Target: fibronectin type-III domain-containing protein from Endopterygota

Target sequence: MQNGPLPGPPTNVRVSEITATSVRLTWSYNEPEDLQYYVIQFKPKHANQAFSEISGIITMFYSVRNLSPYTEYEMYVIAVNNIGRGPPSAPAVVTTGETGTKS

Starting nanobody binder, numbered sequentially along the chain: QVQLQESGGGLVQAGGSLRLSCAASGRTFRIYAMGWFRQAPGTEREFVAAIRWSGGSTYYADSVKGRFTISIDKAKNTVYLQMNSLKPEDTAVYYCAAAVEDSSGILDQYWGQGTQVTVSS

Computed backbone of the complex, before any changes:
Amino acid sequence: MQNGPLPGPPTNVRVSEITATSVRLTWSYNEPEDLQYYVIQFKPKHANQAFSEISGIITMFYSVRNLSPYTEYEMYVIAVNNIGRGPPSAPAVVTTGETGTKS
Amino acid sequence: QVQLQESGGGLVQAGGSLRLSCAASGRTFRIYAMGWFRQAPGTEREFVAAIRWSGGSTYYADSVKGRFTISIDKAKNTVYLQMNSLKPEDTAVYYCAAAVEDSSGILDQYWGQGTQVTVSS
Repeated sequence: MQNGPLPGPPTNVRVSEITATSVRLTWSYNEPEDLQYYVIQFKPKHANQAFSEISGIITMFYSVRNLSPYTEYEMYVIAVNNIGRGPPSAPAVVTTGETGTKS
Repeated sequence: QVQLQESGGGLVQAGGSLRLSCAASGRTFRIYAMGWFRQAPGTEREFVAAIRWSGGSTYYADSVKGRFTISIDKAKNTVYLQMNSLKPEDTAVYYCAAAVEDSSGILDQYWGQGTQVTVSS
């Protein structure tokens, strides 16, 4: 097997459709046909805890669910090719809604 | 809701073949891509193959290239994984994934419940 480069980071990570327990991420990637999938890593901002991870995303958008209400999160998108995972995107920072907020 | 129904898993001897199917159903929707991932006990979920709905471009993990073929039937909203020359290392639960816009315009990725594939030596 001949090794090629790891993917570069995804760009233009944007957050929308914010509820108390979910947000929607969209992002861009140059030459997405060379990738296998994306990963989202996220955690509450300023928390001393490990990132949560969603793997196997085959689109440039995804709804992150099961978040804590009224909580500020930092989120990153990572591209994966047959060689491995590239570096994370710039962070997207978002605060979820309070309980009772509807999407 | 979009629902994904996998089928076709089972027990097979090494060197044998299986064909997995995954049908998407539910509310009016547009499919952008479908794919297959797998997970063996004690391992992380691993990419297997994906196919773009519109252009039909296919992508495979190196470990399955030349042995597995992904295809679609657009009329049935179904993706297939033809698995040939199976090896014990292919033993895993296989999960269907689909990137779908639902009737409300929400774009998301959905997962099936998984189907067990066991390859005996």

All structures and binding effects described here are predicted by computation, and none is measured in a laboratory.

## Step 1

How does the starting binder respond to Y59F, A99M, L107F and D108P?

Prediction: It ranks far lower, with no reliable binding geometry. In the starting design, CDR2 residue Y59 rests on target E33. In CDR3, A99 meets target T59, L107 lies against target R24 and F61, and D108 forms a salt bridge with target R65. Proline removes that charge and constrains the backbone, but any of the changes could contribute.

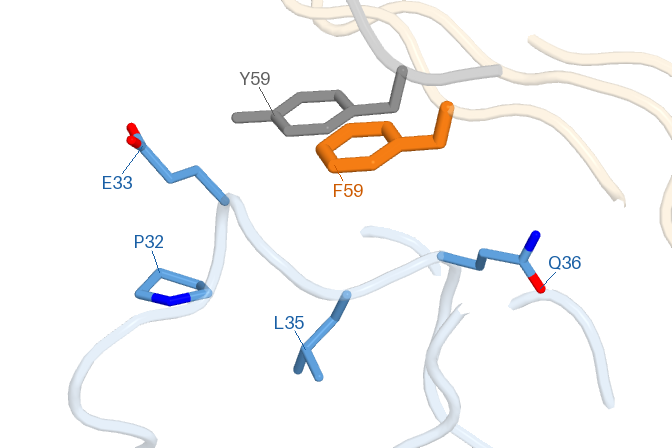
Y59F near target P32, E33, L35 and Q36, with the old side chain gray, the new one orange and target residues blue. These views use one predicted model apiece and draw its polar contacts as dashes; the discussion ignores those that don't recur across predictions.

## Step 2

What happens with G105D and D108Y in the binder's CDR3?

Prediction: Computed binding goes down sharply, and the complex becomes uncertain. Binder G105 has no consistent target contact, though glycine may give the loop useful flexibility. Tyrosine at 108 is bulky and cannot reproduce the aspartate's salt bridge to target R65.

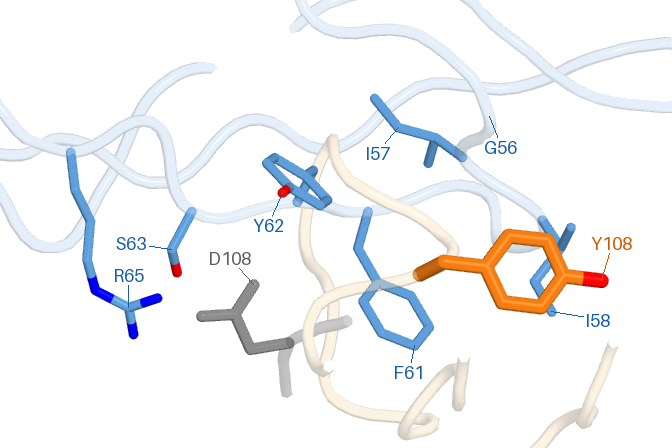
D108Y overlaid on the earlier pose, near target F61, Y62, S63 and R65.

## Step 3

How does a binder with L107W and Q109E compare?

Prediction: It ranks far below the running best and cannot be placed reliably. Binder Q109 hydrogen-bonds to the backbone of target G56 and I58 and leans on target Y62. Glutamate keeps the shape but loses the amide's hydrogen-bond donor, while tryptophan may be too large for leucine's place against target R24 and F61.

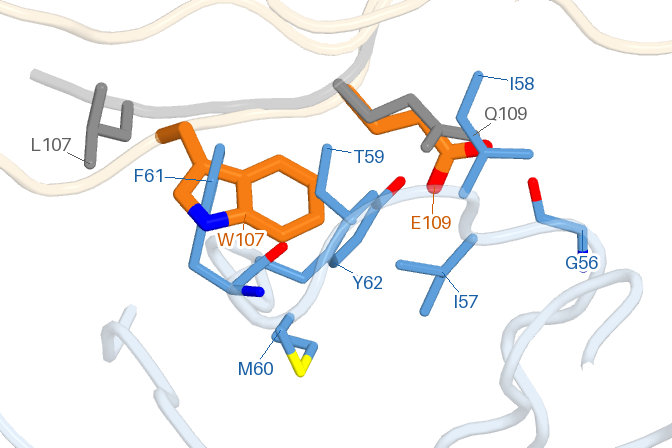
Q109E and L107W overlaid on the earlier pose, near target G56, I58, F61 and Y62.

## Step 4

What do the binder changes Y32D, V100I, I106E and L107W do together?

Prediction: They are predicted to diminish binding, leaving no trustworthy pose. Beforehand, CDR1 residue Y32 only grazes target F61, I106 grazes target R24, and V100 has no lasting contact. Replacing L107 disturbs the firmest contact among these, which makes it a suspect without isolating it.

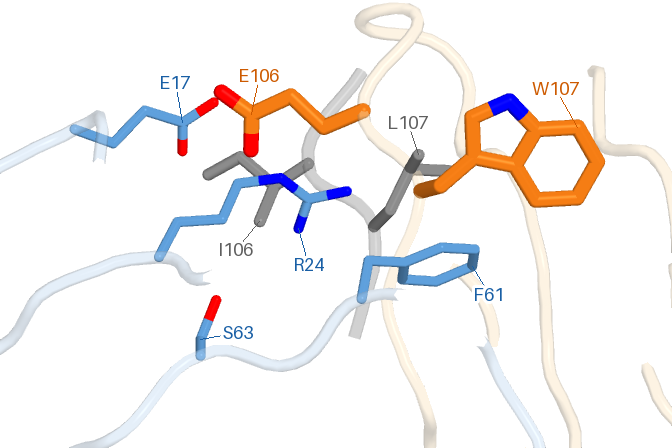
L107W and I106E near target E17, R24, F61 and S63.

## Step 5

What is the effect of binder D108W alone?

Prediction: Computed binding falls steeply, and no dependable complex emerges. This single change replaces the acidic partner of target R65 with a large, neutral ring system. The cause could be lost charge, added bulk or both.

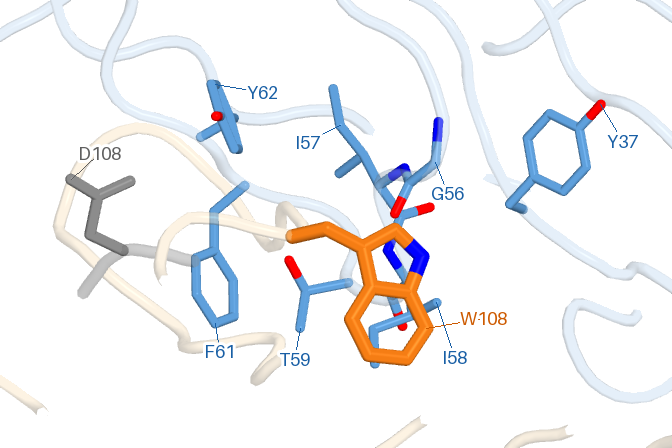
D108W overlaid on the earlier pose, near target G56, I58, F61 and Y62.

## Step 6

Where do A33N, D102T, L107P and Q109D put the binder?

Prediction: The variant ranks much lower, with its placement unresolved. Binder A33, in CDR1, originally sits against the hydrophobic target I58, while D102 has no stable contact. Asparagine brings polarity to that nonpolar contact, proline restricts the backbone at 107, and aspartate lacks Q109's reach and donor group. Their effects cannot be separated.

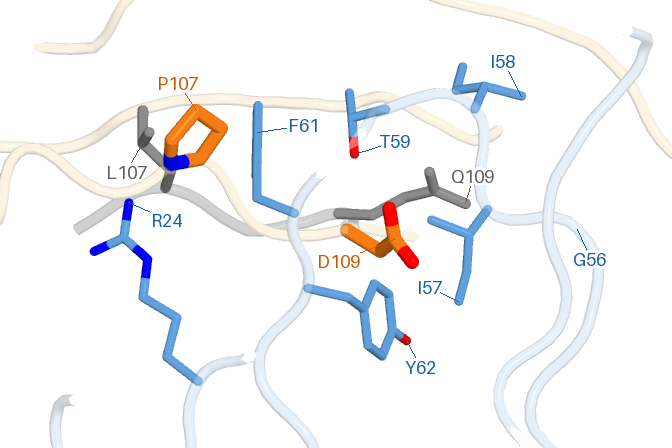
Q109D and L107P overlaid on the earlier pose, near target R24, G56, I58 and F61.

## Step 7

How does the binder fare with R52W, Y59M, L107D and Q109Y?

Prediction: It ranks lower. Binder W52 rests on target T59, where arginine only brushed P32 and I58. M59 trades tyrosine's contact with target E33 for faint ones with P32 and L35. D107 keeps target F61, forms a salt bridge with R24 and bonds through its backbone to S63. Y109 retains glutamine's contacts and also lies against target I57 and I58.

Binder Y32 and A50 gain contact with target F61 and I58, respectively. These mostly favorable-looking contacts do not explain the decline.

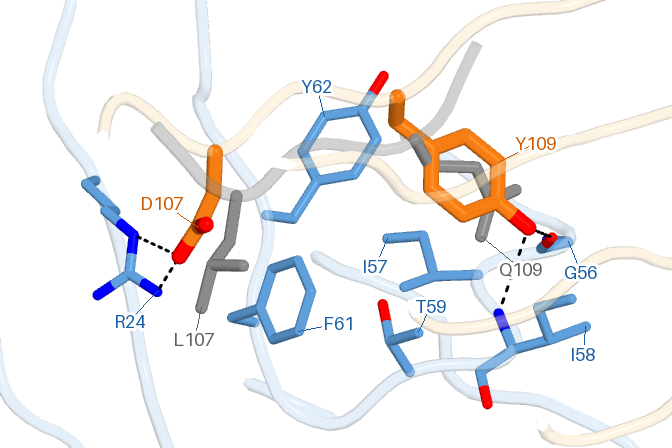
Q109Y and L107D near target R24, G56, I57, I58, F61 and Y62.

## Step 8

What follows from binder changes T28F, A33N, A99L and Q109N?

Prediction: The set is predicted to diminish binding greatly, and the pose is uncertain. Binder T28 has no regular target contact. The larger side chains at 33 and 99 may crowd target I58 and T59, while asparagine at 109 may be too short for glutamine's hydrogen bonds to the target backbone.

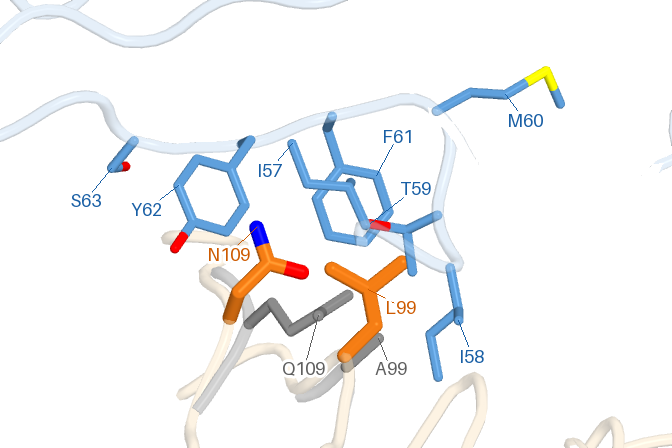
Q109N and A99L overlaid on the earlier pose, near target I58, T59, F61 and Y62.

## Step 9

What if the binder receives Y59I and I106F?

Prediction: Computed binding goes up, and this becomes the running best. Binder I59 settles against target D34 and L35 instead of E33. F106 lies on target S63, whereas isoleucine only skimmed R24. Binder Y32 also closes onto target F61, and the L107 backbone hydrogen-bonds to target S63, including its backbone. The pair may seat CDR3 better along this strand, though neither change is tested alone.

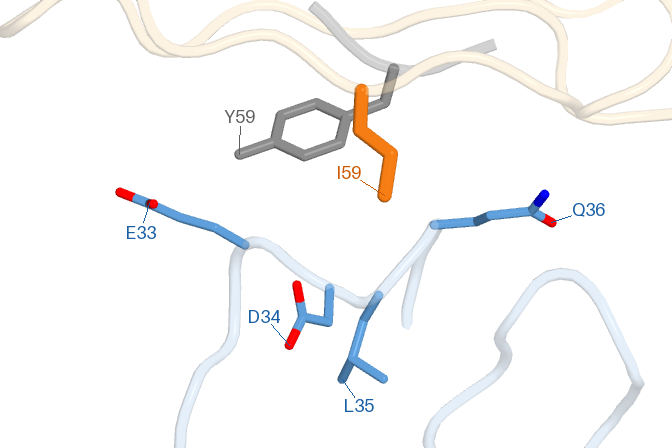
Y59I near target E33, D34, L35 and Q36.

## Step 10

How do A33F and F106Y affect the new running best?

Prediction: The result ranks far lower. Binder Y106 hydrogen-bonds to target E17, R24 and S63, but F33 keeps only a glancing contact with target I58. Binder Y32 loses target F61, and L107 exchanges its packing against target R24 for a backbone hydrogen bond. Framework E44 gains a salt bridge to target R85 but approaches the like-charged E53. A ring at 33 may push the binder out of position, outweighing the new bonds.

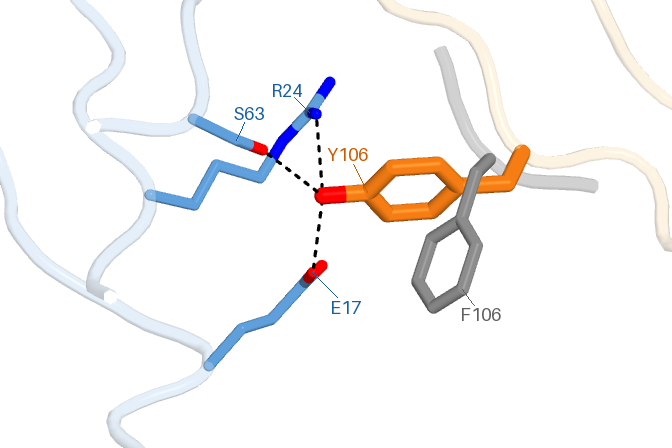
F106Y near target E17, R24 and S63, with the old binder overlaid on the new pose.

## Step 11

What comes of Y32D, I59Y, F106E and L107Y in the binder?

Prediction: Computed binding drops heavily, with no credible arrangement of the partners. The changes replace Y32 against target F61, I59 against target D34 and L35, F106 against target S63, and L107 against target R24 and F61. Disturbing both sides of the contact with F61 may be especially costly.

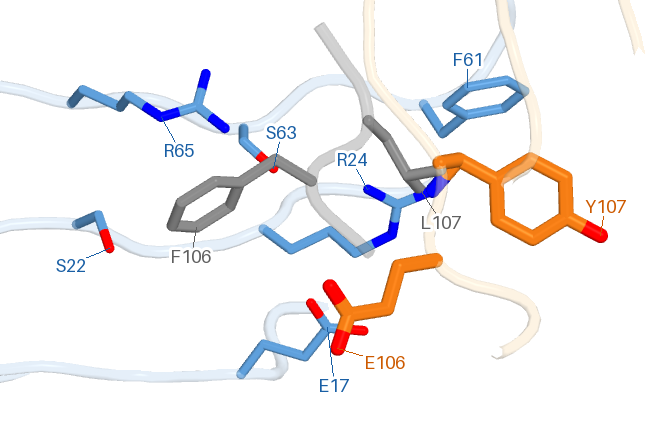
L107Y and F106E near target R24, F61, S63 and R65.

## Step 12

How does the binder rank with A33M and Q109W?

Prediction: It ranks much lower and has no settled pose. Methionine needs more room than alanine beside target I58. Tryptophan is bulkier and more rigid than the glutamine that reaches the backbone of target G56 and I58, so crowding is plausible at either site.

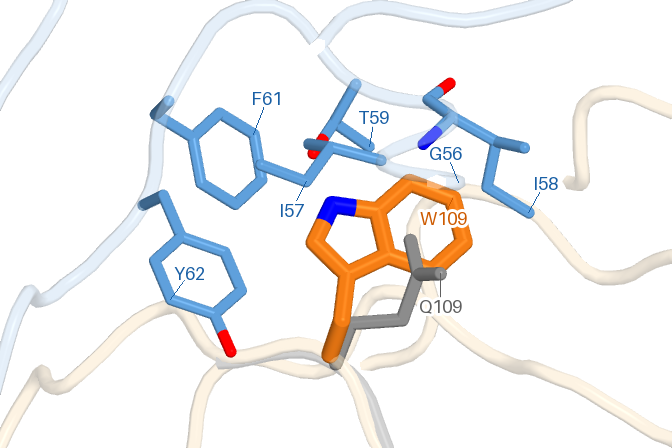
Q109W overlaid on the earlier pose, near target G56, I58 and Y62.

## Step 13

What do G35Y and L107F do to the binder?

Prediction: They are predicted to diminish binding severely, leaving the complex poorly defined. Binder G35, in CDR1, just reaches target I58, so a tyrosine could fill space that I58 needs. Phenylalanine keeps position 107 hydrophobic but may fit target R24 and F61 less well than leucine.

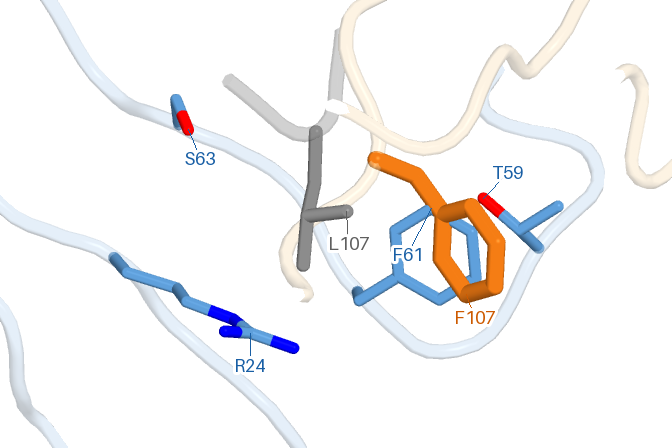
L107F overlaid on the earlier pose, near target R24, F61 and S63.

## Step 14

What happens with binder A99G alone?

Prediction: It ranks higher and is carried forward. Alanine presses on target T59, whereas glycine only brushes I58 and T59. Removing the methyl group may relieve crowding or let CDR3 adjust. That fits the lower ranks with methionine and leucine here, although those came with other changes.

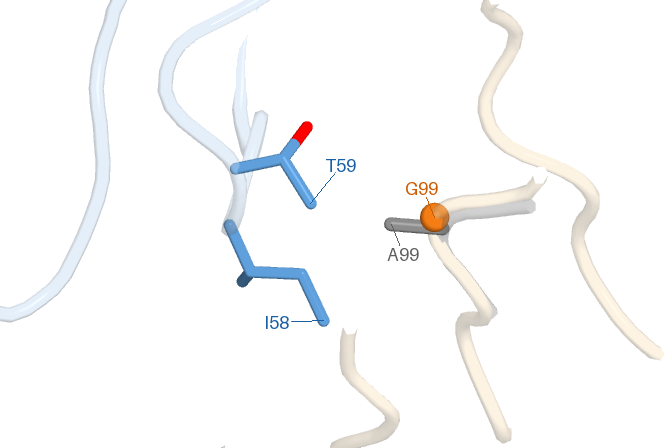
A99G near target I58 and T59.

## Step 15

What is the outcome of binder changes S57R and D108T?

Prediction: The pair is predicted to boost binding and joins the running best. In CDR2, R57 forms a salt bridge with target E31, where serine had no lasting contact. T108 gives up the bridge to target R65 and lightly meets Y62. That bridge is therefore dispensable in this combination, suggesting that bulk or backbone constraint mattered in the earlier changes at 108.

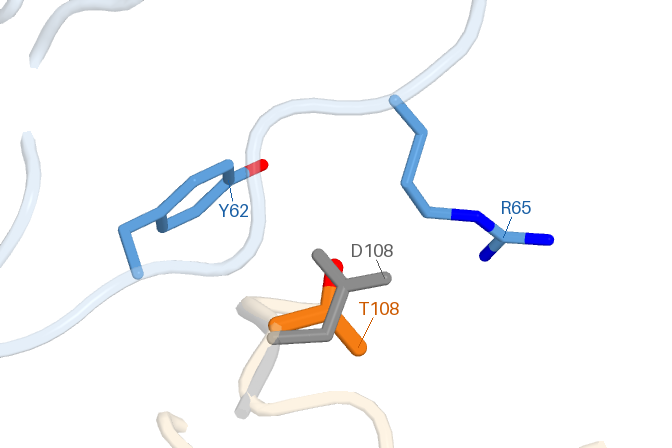
D108T near target Y62 and R65.

## Step 16

Where does the binder stand after A33V and F106Q?

Prediction: Computed binding goes far down. Binder F106 by now rests on target S63 and R65, which glutamine hardly reaches. V33 still contacts target I58 and Q109 regains target Y62, but the G105 backbone loses its hydrogen bond to target R24. Looser CDR3 contact may explain the drop, though valine's extra bulk could contribute.

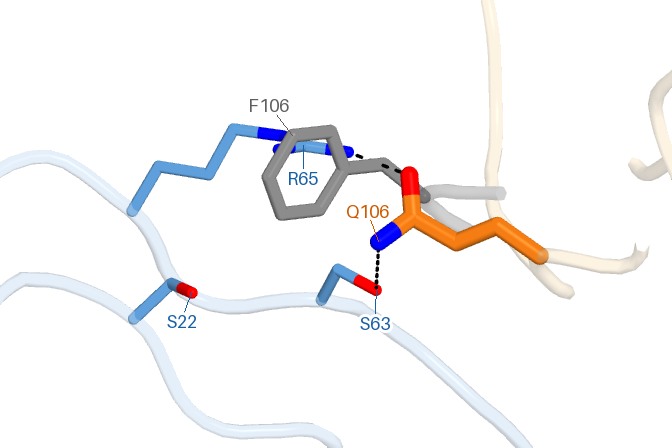
F106Q near target S22, S63 and R65.

## Step 17

How do F29G, V100I, D102T and F106E alter the binder's standing?

Prediction: The variant ranks higher and becomes the running best. Binder E106 keeps contact with target S63 and forms a salt bridge with R65. Position 29 stays out of contact, I100 grazes target F61, and T102 loses aspartate's faint contact with R65. Framework R45 gains a hydrogen bond to the backbone of target S55, and Q109 regains target Y62.

The salt bridge is a plausible contributor. E106 also appears in steps 4 and 11, but alongside changes to Y32 and L107, and with D108 still potentially competing for R65.

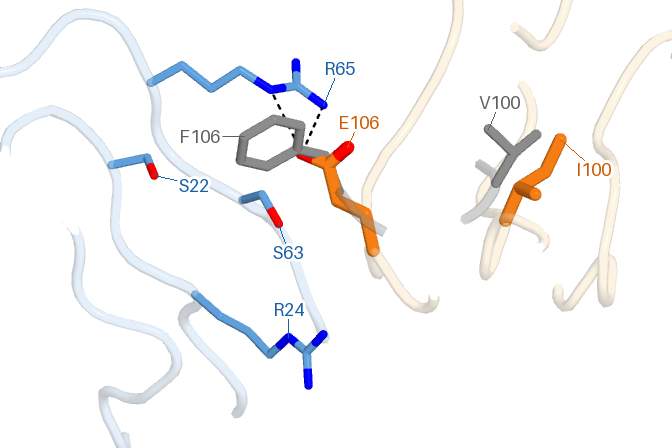
F106E and V100I near target S22, R24, S63 and R65.

## Step 18

What results from binder changes Y32S and R52K?

Prediction: Computed binding stays about level, and the running best is retained. Binder S32 still contacts target F61. Like the arginine in the running best, K52 forms a salt bridge with target E31 and hydrogen-bonds to the backbone of I58. The preserved contacts suggest some freedom at both positions.

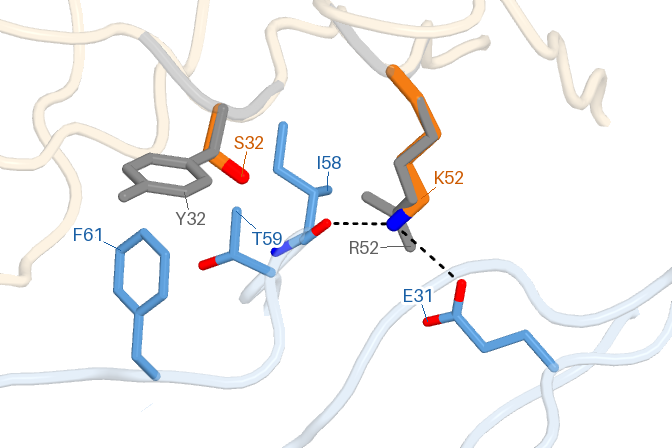
R52K and Y32S near target E31, I58, T59 and F61.

## What the predictions favor

The overall best comes from step 17. It ranks far above the start, has a confidently predicted interface, and carries F29G, S57R, Y59I, A99G, V100I, D102T, I106E and D108T.

Final sequence: QVQLQESGGGLVQAGGSLRLSCAASGRTGRIYAMGWFRQAPGTEREFVAAIRWSGGRTIYADSVKGRFTISIDKAKNTVYLQMNSLKPEDTAVYYCAAGIETSSGELTQYWGQGTQVTVSS

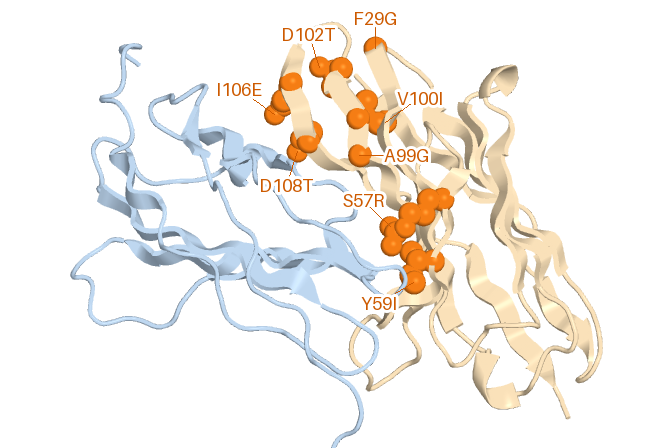
The final complex, with the target pale blue, the binder pale orange and side chains that differ from the start as orange spheres.

The predictions favor room around target I58 and T59, provided by binder A33, G35 and G99. Along the target's strands, they favor L107 against R24 and F61, with its backbone bonded to S63, and Q109 bonded to the backbone of G56 and I58. Every variant replacing A33, L107 or Q109 ranks lower, though always with other changes present.

Complementary charges flank this core: positive side chains at binder 52 and 57 face target E31, and glutamate at 106 faces target R65. Binder I59 lies against target D34 and Q36, and tyrosine or serine at 32 meets F61. Framework F37, F47 and W111, never varied, provide aromatic cover over target Q36, Y37, G56 and I58.

The predictions argue against enlarging binder positions 33, 35 and 99 or putting aromatic rings at 107 and 108. They also disfavor adding contacts at the expense of the fit around target I58 and F61.